# Reading an antibody interface with a YlxR domain protein

The target is a YlxR domain-containing protein from Bacillota, possibly one domain of a longer chain: MRNKKIPLRKCIITGERLPKGELLRIAYSKDGALTIDPTGKAPGRGFYIVKSVEACEKAKKKNAIFHQLKMPEQESFYDELIAYVKSLEESTNG

The starting binder is an antibody Fv: VH: QVQLQESGPGLVKPSETLSLTCTVSGFSVGISPWHWVRQAPGKGLEWLGVIHGGGEAQYNTPFTSRLTISVDTSKNQFSLKLSSVTAADTAVYYCARGSPFYMDHWGQGTLVTVSS VL: EIVLTQSPDFQSVTPKEKVTITCRASQSVSSLLHWYQQKPDQSPKLLIKHISELESGIPSRFSGSGSGTDFTLTINSLEAEDAATYYCQQSTRLPYTFGQGTKLEIK

Predicted starting complex, target first:
């Protein structure tokens, strides 16, 4: 008999609590920029988002992430996020 | 300071496997995505693929059947294997660090010649 | 696949002049267009990311602009050390692609 506790994290966009492995970590760099952290190993603060193109596109439309963080909008970050999540759906030989 | 150094045989025979290693210093190979890019003599740059810190790789479409990128965290290295090579695979091969979307640190490059 | 076409392929330039290099995409790209410089016998070097964001340590005479399918790298008051080949690169869609390059030589 096995009990496995999988750490849950809250998605900053949807508020949904999911297993950490189903989420993408975003790290807060020392210069105040946000970076995608697929390994979860980047130092410092971070937050988590669902790996959903639809959710990320909605978040871009209403600037949900930078509103939540109380930071000026960085449109290129949303474009990076959307491109990355799309690429996960297309990765077949990794 | 992050430094990248490519190493491997400079000459590979046709139909064999081209194998290169990028040794990383000043940064953990498990943290950042890593790219391979090549440049045939006198030609432009060609992106080959990226490997993310979790070991997931994404490849340029023509290479999906013969290219493998892998990470060895114990040696702080990542590697490229390209099978069934031809003269068209002769190029300078670069390893690079960066975001998944652009490459902000590059190795010095290593020329690999495919010839009998 | 998104094809990036640069113009011109080659340009002979005079120091202190303004130089413009264009990159045209076969499909619309987002902000994920980047520029690299490659000097003879050297590795490429990132100049600009996200269309217009200058990489740390790059001189302010370099700038980027554009949107949609049309993008421009500008060198304002060219210096002799800027003789190199310049590449645009997109990462909006896999596979990532580079333009064919624009070679600048000093007159």
């Amino acid at each position: 008999m096995r009990n496995k506790k999988i750490p849950l994290r809250k998605c900053i966009i949807t508020g949904e609590r999911l297993p950490k492995g189903e989420l993408l970590r975003i790290a807060y760099s020392k210069d105040g920029a946000l970076t995608i952290d697929p390994t979860g190993k980047a130092p410092g603060r971070g937050f988590y988002i669902v790996k959903s193109v639809e959710a990320c596109e909605k978040a871009k439309k209403k600037n949900a992430i930078f509103h939540q963080l109380k930071m000026p909008e960085q449109e290129s970050f949303y474009d990076e996020l959307i491109a990355y999540v799309k690429s996960l759906e297309e990765s077949t030989n990794g | 300071q992050v430094q990248l150094q490519e190493s491997g045989p400079g000459l590979v025979k046709p139909s064999e496997t081209l194998s290169l290693t990028c040794t990383v210093s000043g940064f953990s190979v498990g943290i950042s995505p890593w790219h391979w890019v090549r440049q045939a003599p006198g030609k432009g740059l060609e992106w080959l693929g990226v490997i993310h810190g979790g070991g997931e790789a994404q490849y340029n479409t023509p290479f999906t059947s013969r290219l493998t990128i892998s990470v060895d965290t114990s040696k702080n290295q990542f590697s490229l294997k390209l099978s069934s090579v031809t003269a068209a695979d002769t190029a300078v091969y670069y390893c690079a660090r960066g975001s998944p979307f652009y490459m902000d640190h590059w190795g010095q490059g290593t020329l690999v010649t495919v010839s009998s | 696949e998104i094809v990036l076409t640069q113009s011109p392929d080659f340009q002979s330039v005079t120091p202190k002049e303004k130089v413009t290099i264009t990159c045209r995409a076969s499909q619309s790209v987002s902000s994920l267009l980047h520029w690299y410089q490659q000097k003879p016998d050297q590795s490429p070097k990132l100049l600009i990311k996200h269309i217009s964001e200058l990489e740390s340590g790059i001189p302010s005479r370099f700038s980027g602009s554009g949107s949609g399918t049309d993008f421009t790298l500008t060198i304002n008051s060219l210096e002799a050390e800027d003789a190199a080949t310049y590449y645009c690169q997109q990462s909006t869609r896999l596979p990532y692609t580079f333009g064919q390059g624009t070679k600048l030589e000093i007159k």

The site centres on a helical stretch of the target that runs from S76 through the acidic D79 and E80 to A83, Y84 and S87. Beside it lie I36, on a strand, and P38, in a loop. Binder residues are marked HC for the heavy chain or LC for the light chain, and are numbered sequentially along each chain rather than by an antibody scheme.

At the start, LC S30, S31, L32 and H50 cover the acidic end of the site. HC F101 lies against target I36, E80 and Y84, while HC Q58 and LC L94 meet target S87.

All structures and binding changes here come from computation, not experiment. Each mutant is compared with the baseline, the best design up to that point.

## The loops facing target D79, E80 and Y84

What does HC H52L, in CDR-H2, do to binding?

Prediction: The mutant is expected to bind about as well as the baseline, which stays in place. The histidine only grazes target P38 and Y84. Leucine rests against Y84, and HC E56 gains a hydrogen bond to the same tyrosine. Added contacts in a model do not always bring an advantage.

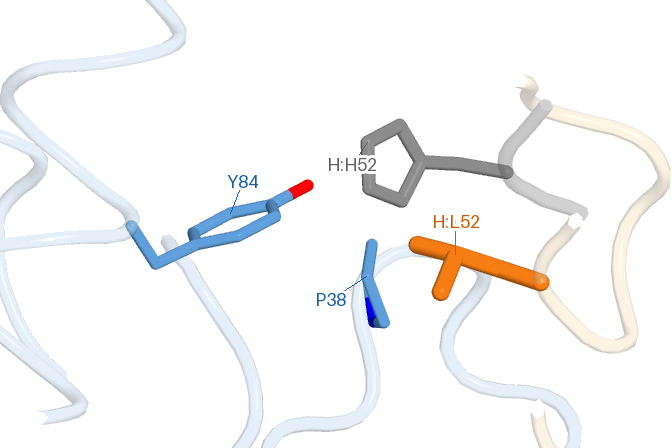
HC H52L beside target P38 and Y84, with the old side chain gray, the new one orange and target residues blue. Throughout, dashed lines are the polar contacts of just the one model drawn; the text counts only contacts that most of the models share.

How does the design respond to LC L32I, in CDR-L1?

Prediction: Predicted affinity falls sharply, so leucine stays. It lies against target D79 and E80, whereas the isoleucine mutant cannot be placed reliably on the target. The two residues are the same size, but isoleucine branches closer to the backbone. Shape may therefore matter here, although no trustworthy structure shows how.

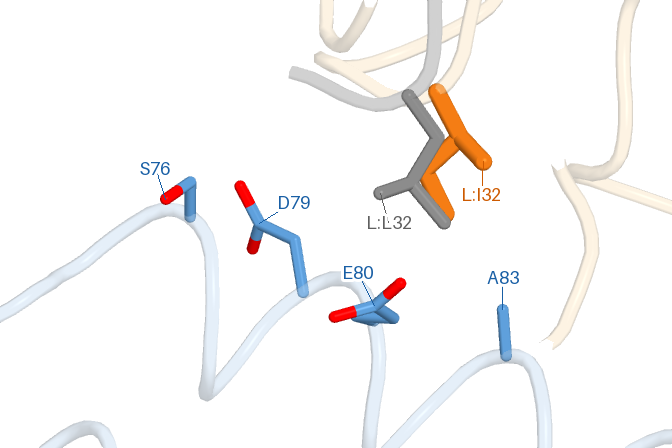
LC L32I with target S76, D79, E80 and A83.

What follows from HC S99T, in CDR-H3?

Prediction: This mutant is expected to be a stronger binder and becomes the baseline. Neither serine nor threonine makes lasting contact with the target, so the contacts do not explain the gain. Threonine's extra methyl group might steady the loop that carries HC F101.

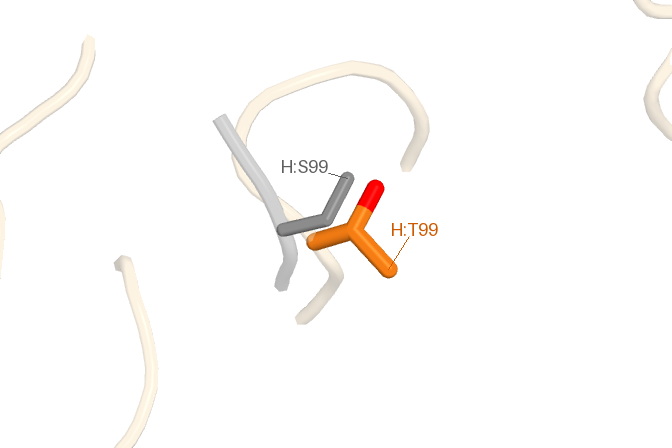
HC S99T, with no target residue near enough to draw.

How does LC S31D, in CDR-L1, compare?

Prediction: It is predicted to bind far worse and is set aside. The serine sits against target S76 and hydrogen bonds to target D79 through both backbone and side chain. With aspartate, no dependable binding arrangement emerges. A likely reason is that a hydroxyl able to donate a hydrogen bond gives way to a negative charge, which D79 would repel.

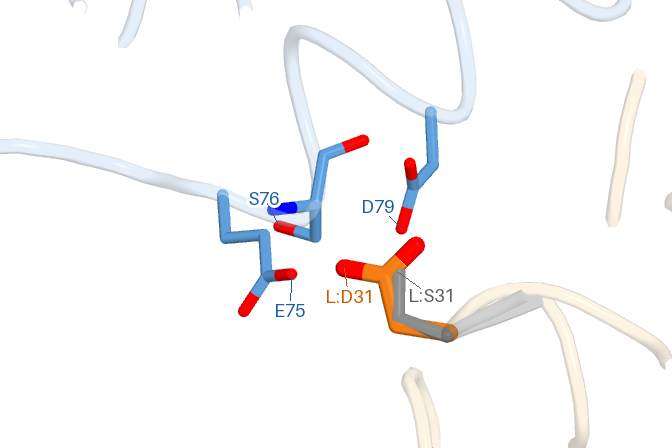
LC S31D laid onto the earlier design's pose, with target E75, S76 and D79.

What happens with HC F101R, in CDR-H3?

Prediction: The mutant comes out far behind in the prediction, and phenylalanine is retained. Its ring spans target I36, E80 and Y84. With arginine, the antibody sits differently, and the new side chain hydrogen bonds to the backbone of target R17 and leans on target L18. A positive charge might seem a natural partner for E80, but this spot appears to prefer a nonpolar ring.

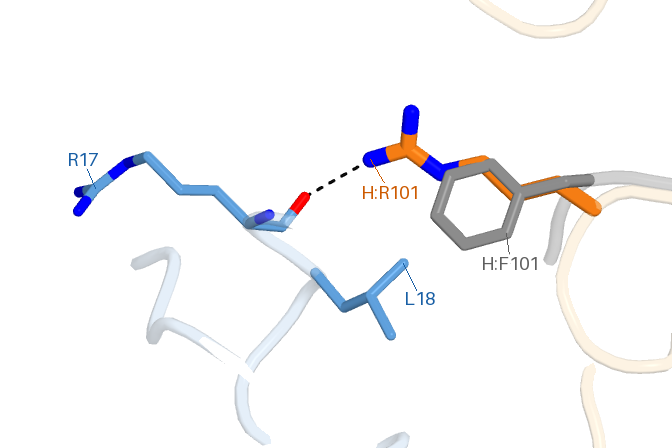
HC F101R with target R17 and L18, the old binder laid onto the new pose.

## Around target Y84, with a return to CDR-L1

Does HC Q58L, in CDR-H2, change the picture?

Prediction: Predicted affinity is about the same, and the baseline keeps glutamine. Its amide hydrogen bonds to target S87, while leucine only brushes target Y84 and S87. That bond seems to be worth little, as is common where water can serve as an alternative partner.

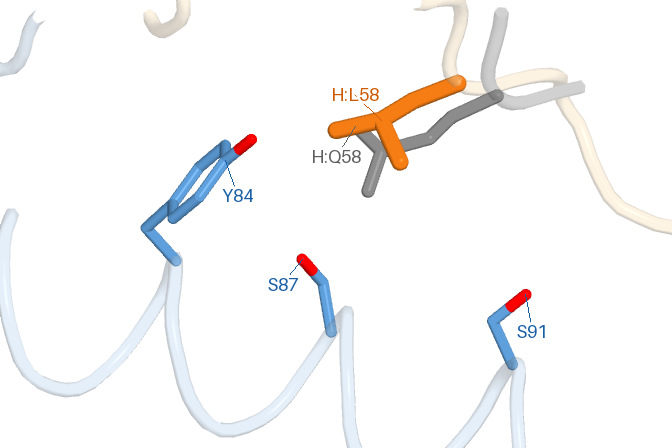
HC Q58L near target Y84, S87 and S91.

What is the effect of HC P33F, in CDR-H1?

Prediction: The mutant is predicted to bind better, and the replacement joins HC S99T in the baseline. Proline has no consistent contact with the target, but phenylalanine reaches target I36, P38 and Y84, a largely nonpolar patch well suited to an aromatic ring. HC H52 also settles against target T39. These gains apparently outweigh the loss of the contacts that HC Q58 and LC L94 make with target S87.

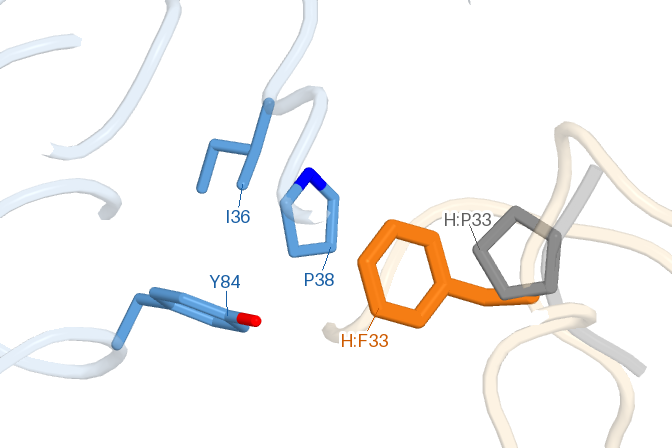
HC P33F with target I36, P38 and Y84.

At the same position, how does HC F33L fare?

Prediction: It is expected to be a weaker binder, so phenylalanine remains. Leucine still touches target P38 but gives up I36 and Y84, and HC F101 loses a contact it has with target A83 in this baseline. Being hydrophobic seems insufficient here: the side chain probably needs the reach and breadth of a ring.

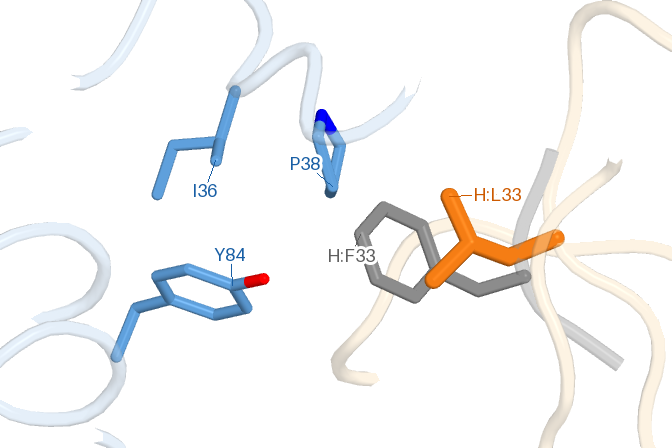
HC F33L with target I36, P38 and Y84.

Back in CDR-L1, what does LC S30L do?

Prediction: The mutant finishes level in the prediction and is not carried forward. Serine and leucine both rest against target D79, and the contact between HC F101 and target A83 drops away. The larger side chain finds no new partner, which may be why it adds nothing.

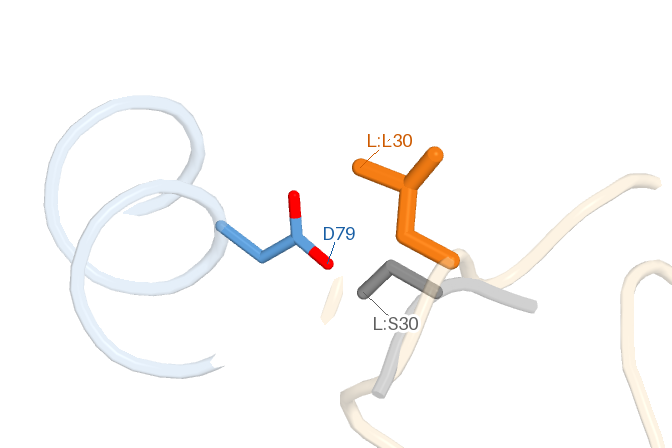
LC S30L beside target D79.

Where does HC P100F, in CDR-H3, leave the design?

Prediction: Predicted affinity rises, and the baseline now carries HC P33F+S99T+P100F. Proline already touches target Y84. Phenylalanine keeps that contact and extends to target S87, about a helical turn farther along. Covering more of the helix is a plausible source of the gain, though removing proline could also let the loop adjust.

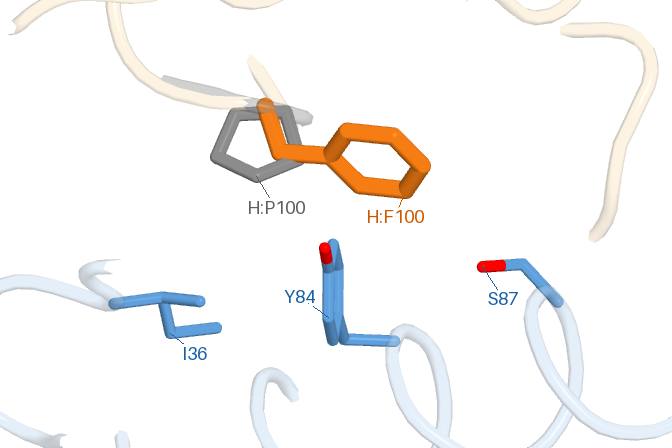
HC P100F with target I36, Y84 and S87.

## The target helix near S76 and the loop at P38

What comes of LC H50F, in CDR-L2?

Prediction: This mutant is predicted to bind worse, and histidine is kept. Histidine lies against target S76 and hydrogen bonds to target E80. Phenylalanine presses on target D79 and E80, but its ring cannot supply that bond, and the antibody shifts.

In the shifted position, HC F27 and HC I31 meet target S29, and HC I31 makes a backbone hydrogen bond to target T35. Meanwhile HC F33 leaves target Y84, HC F100 leaves target S87, and HC Q58 loses the hydrogen bond it makes to target S91 in this baseline. The histidine's polar contact may thus help to position both chains.

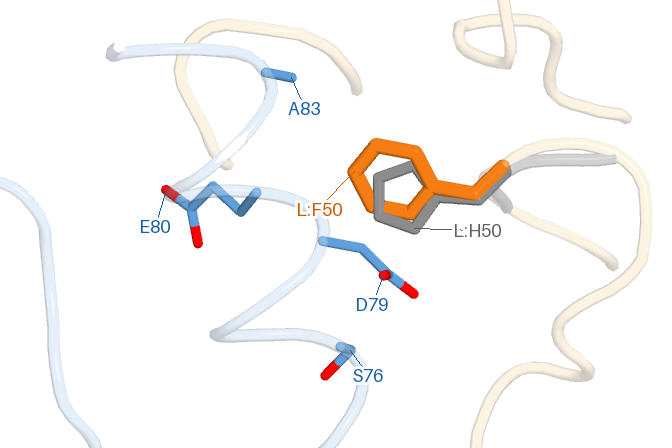
LC H50F with target S76, D79, E80 and A83, the old binder laid onto the new pose.

How does LC S31T, in CDR-L1, turn out?

Prediction: Expected binding is essentially unchanged, so the baseline stands. Threonine preserves serine's contact with target S76 and its hydrogen bonds to target D79. It also touches target E75, while HC Q58 loses its bond to target S91. Set beside the aspartate mutant, this suggests that a small, neutral side chain with a hydroxyl suits the position.

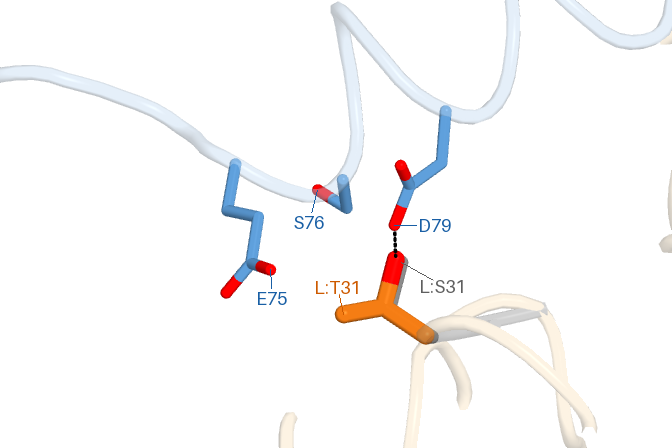
LC S31T with target E75, S76 and D79.

In CDR-H1, what about HC F33W?

Prediction: The two designs are predicted to bind about equally, and phenylalanine stays. Both rings lie against target P38 and Y84. Tryptophan adds a hydrogen bond to the backbone of target I36, and HC E56 gains one to target Y84, with no clear net benefit. Since proline and leucine each trail phenylalanine, a broad aromatic face is probably the useful feature.

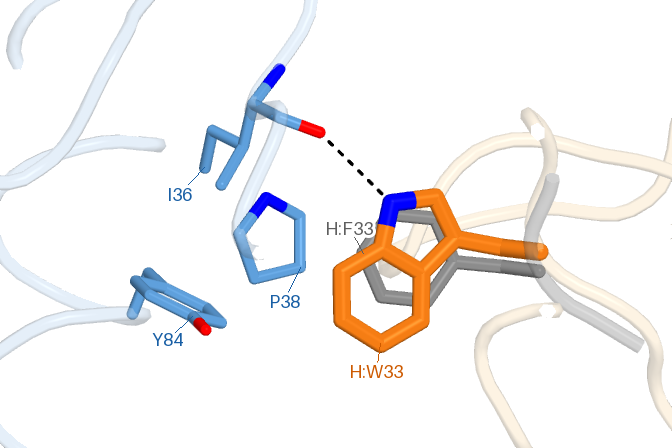
HC F33W with target I36, P38 and Y84.

What is the result of LC E53D, in CDR-L2?

Prediction: Predicted affinity holds roughly steady, and the replacement is not adopted. Glutamate only skims target S76, and the shorter aspartate has no stable contact. The charge is conserved and little contact is at stake, which fits a position on the edge of the interface.

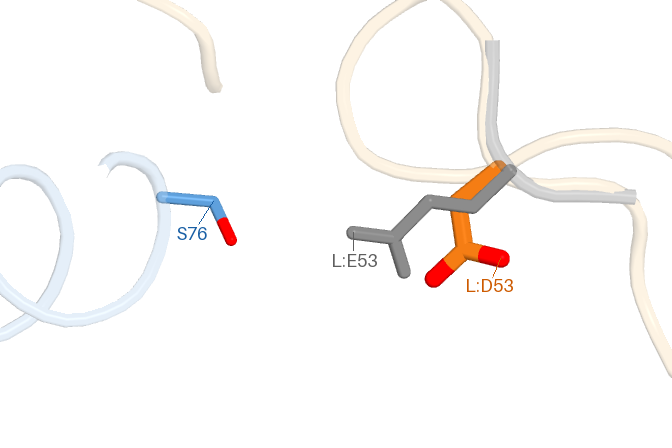
LC E53D near target S76.

## The CDR3 loops beside target A83

How does LC T92N, in CDR-L3, affect binding?

Prediction: It comes out about even in the prediction, leaving the baseline as it is. Threonine and asparagine each make only glancing contact with target A83. Exchanging these neutral, polar side chains seems to alter little that the target encounters.

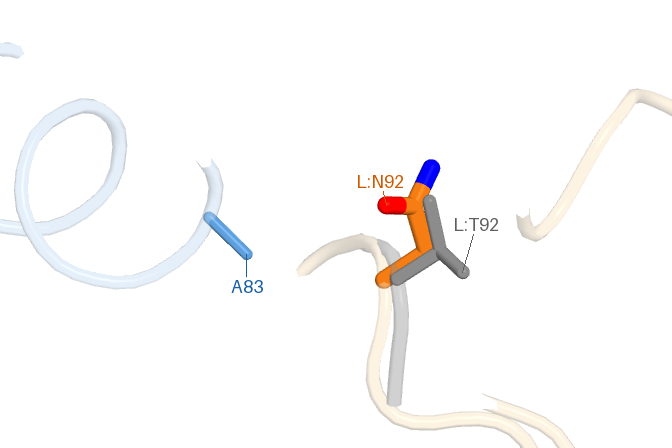
LC T92N near target A83.

What does HC F101E do in CDR-H3?

Prediction: Predicted affinity falls, and the mutant is dropped. In this baseline, phenylalanine contacts target I36, E80, A83 and Y84. Glutamate keeps only E80, bringing like charges together, and LC H50 loses its hydrogen bond to that residue. Elsewhere HC I31 meets target A42, HC F33 reaches target I36, and HC E56 hydrogen bonds to target Y84. These additions apparently cannot offset the repulsion and the missing ring.

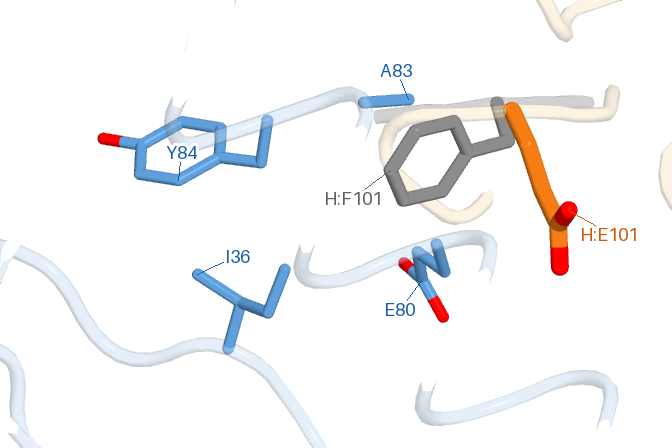
HC F101E with target I36, E80, A83 and Y84.

With HC F33 and HC F100 now present, how does HC F101R fare?

Prediction: It is again expected to be a much weaker binder, and the baseline is unchanged. Where phenylalanine sits among target I36, E80, A83 and Y84, the arginine mutant has no reliable placement at all. Both charges tried here do poorly, which points to a need for nonpolar packing that the neighbouring rings cannot fill.

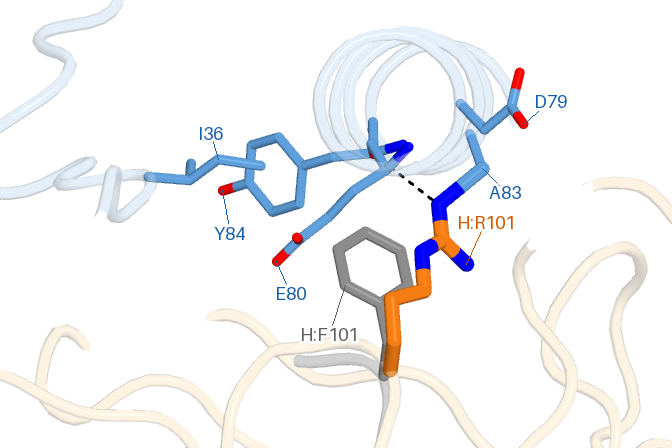
HC F101R with target I36, D79, E80, A83 and Y84.

What happens with LC S91Q, in CDR-L3?

Prediction: The mutant is predicted to bind far worse, so serine stays. Both side chains only graze target A83. Across the interface, HC F33 loses target Y84, and HC Q58 moves its hydrogen bond from target S91 to target S87. The local contacts do not explain so large a drop. The longer glutamine may crowd nearby antibody loops and disturb how the heavy chain sits.

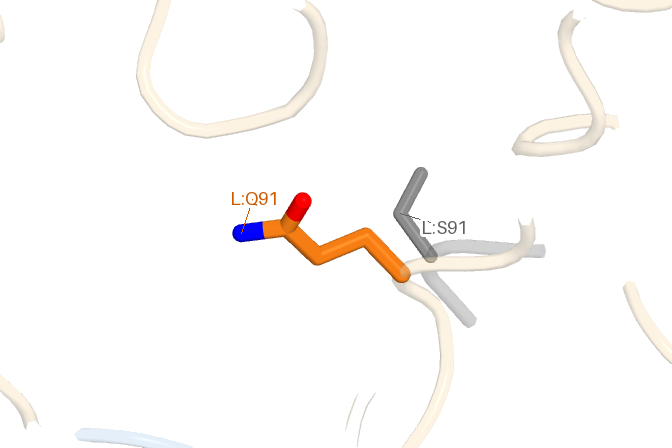
LC S91Q, with no target residue close enough to show.

## The interface as a whole

The best design of the series carries HC P33F+S99T+P100F with an unchanged light chain. It is predicted to bind far better than the start, and its interface is modelled with confidence.

Its sequence is: VH: QVQLQESGPGLVKPSETLSLTCTVSGFSVGISFWHWVRQAPGKGLEWLGVIHGGGEAQYNTPFTSRLTISVDTSKNQFSLKLSSVTAADTAVYYCARGTFFYMDHWGQGTLVTVSS VL: EIVLTQSPDFQSVTPKEKVTITCRASQSVSSLLHWYQQKPDQSPKLLIKHISELESGIPSRFSGSGSGTDFTLTINSLEAEDAATYYCQQSTRLPYTFGQGTKLEIK

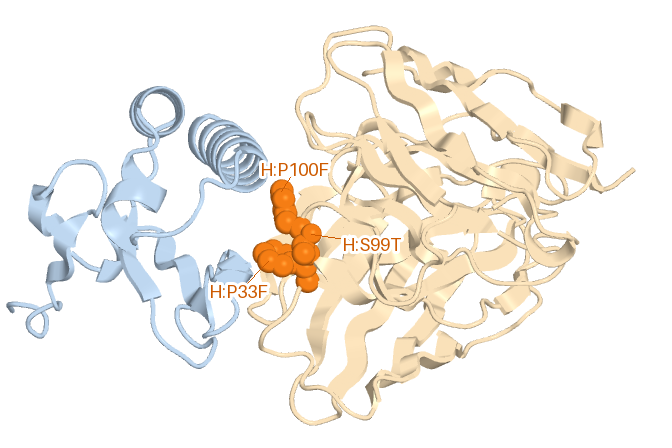
The whole final complex, with the target pale blue, the binder pale orange and side chains that differ from the start as orange spheres.

On the heavy chain, the predictions favor aromatic rings gathered around target Y84. Phenylalanine at HC 101 also covers target I36, E80 and A83, phenylalanine at HC 100 extends to target S87, and either phenylalanine or tryptophan at HC 33 bridges to target P38. Threonine is preferred to serine at HC 99, perhaps as support for the loop.

On the light chain, they favor a close, mostly polar fit to target D79 and E80: serine or threonine at LC 31, leucine at LC 32 and a hydrogen-bonding histidine at LC 50, with the small serine kept at LC 91. The replacements tried at HC 52, HC 58, LC 30, LC 53 and LC 92 make little predicted difference.

The predictions argue against a charge of either sign at HC 101, an acid at LC 31, isoleucine at LC 32, phenylalanine at LC 50, glutamine at LC 91, and a smaller, non-aromatic side chain at HC 33.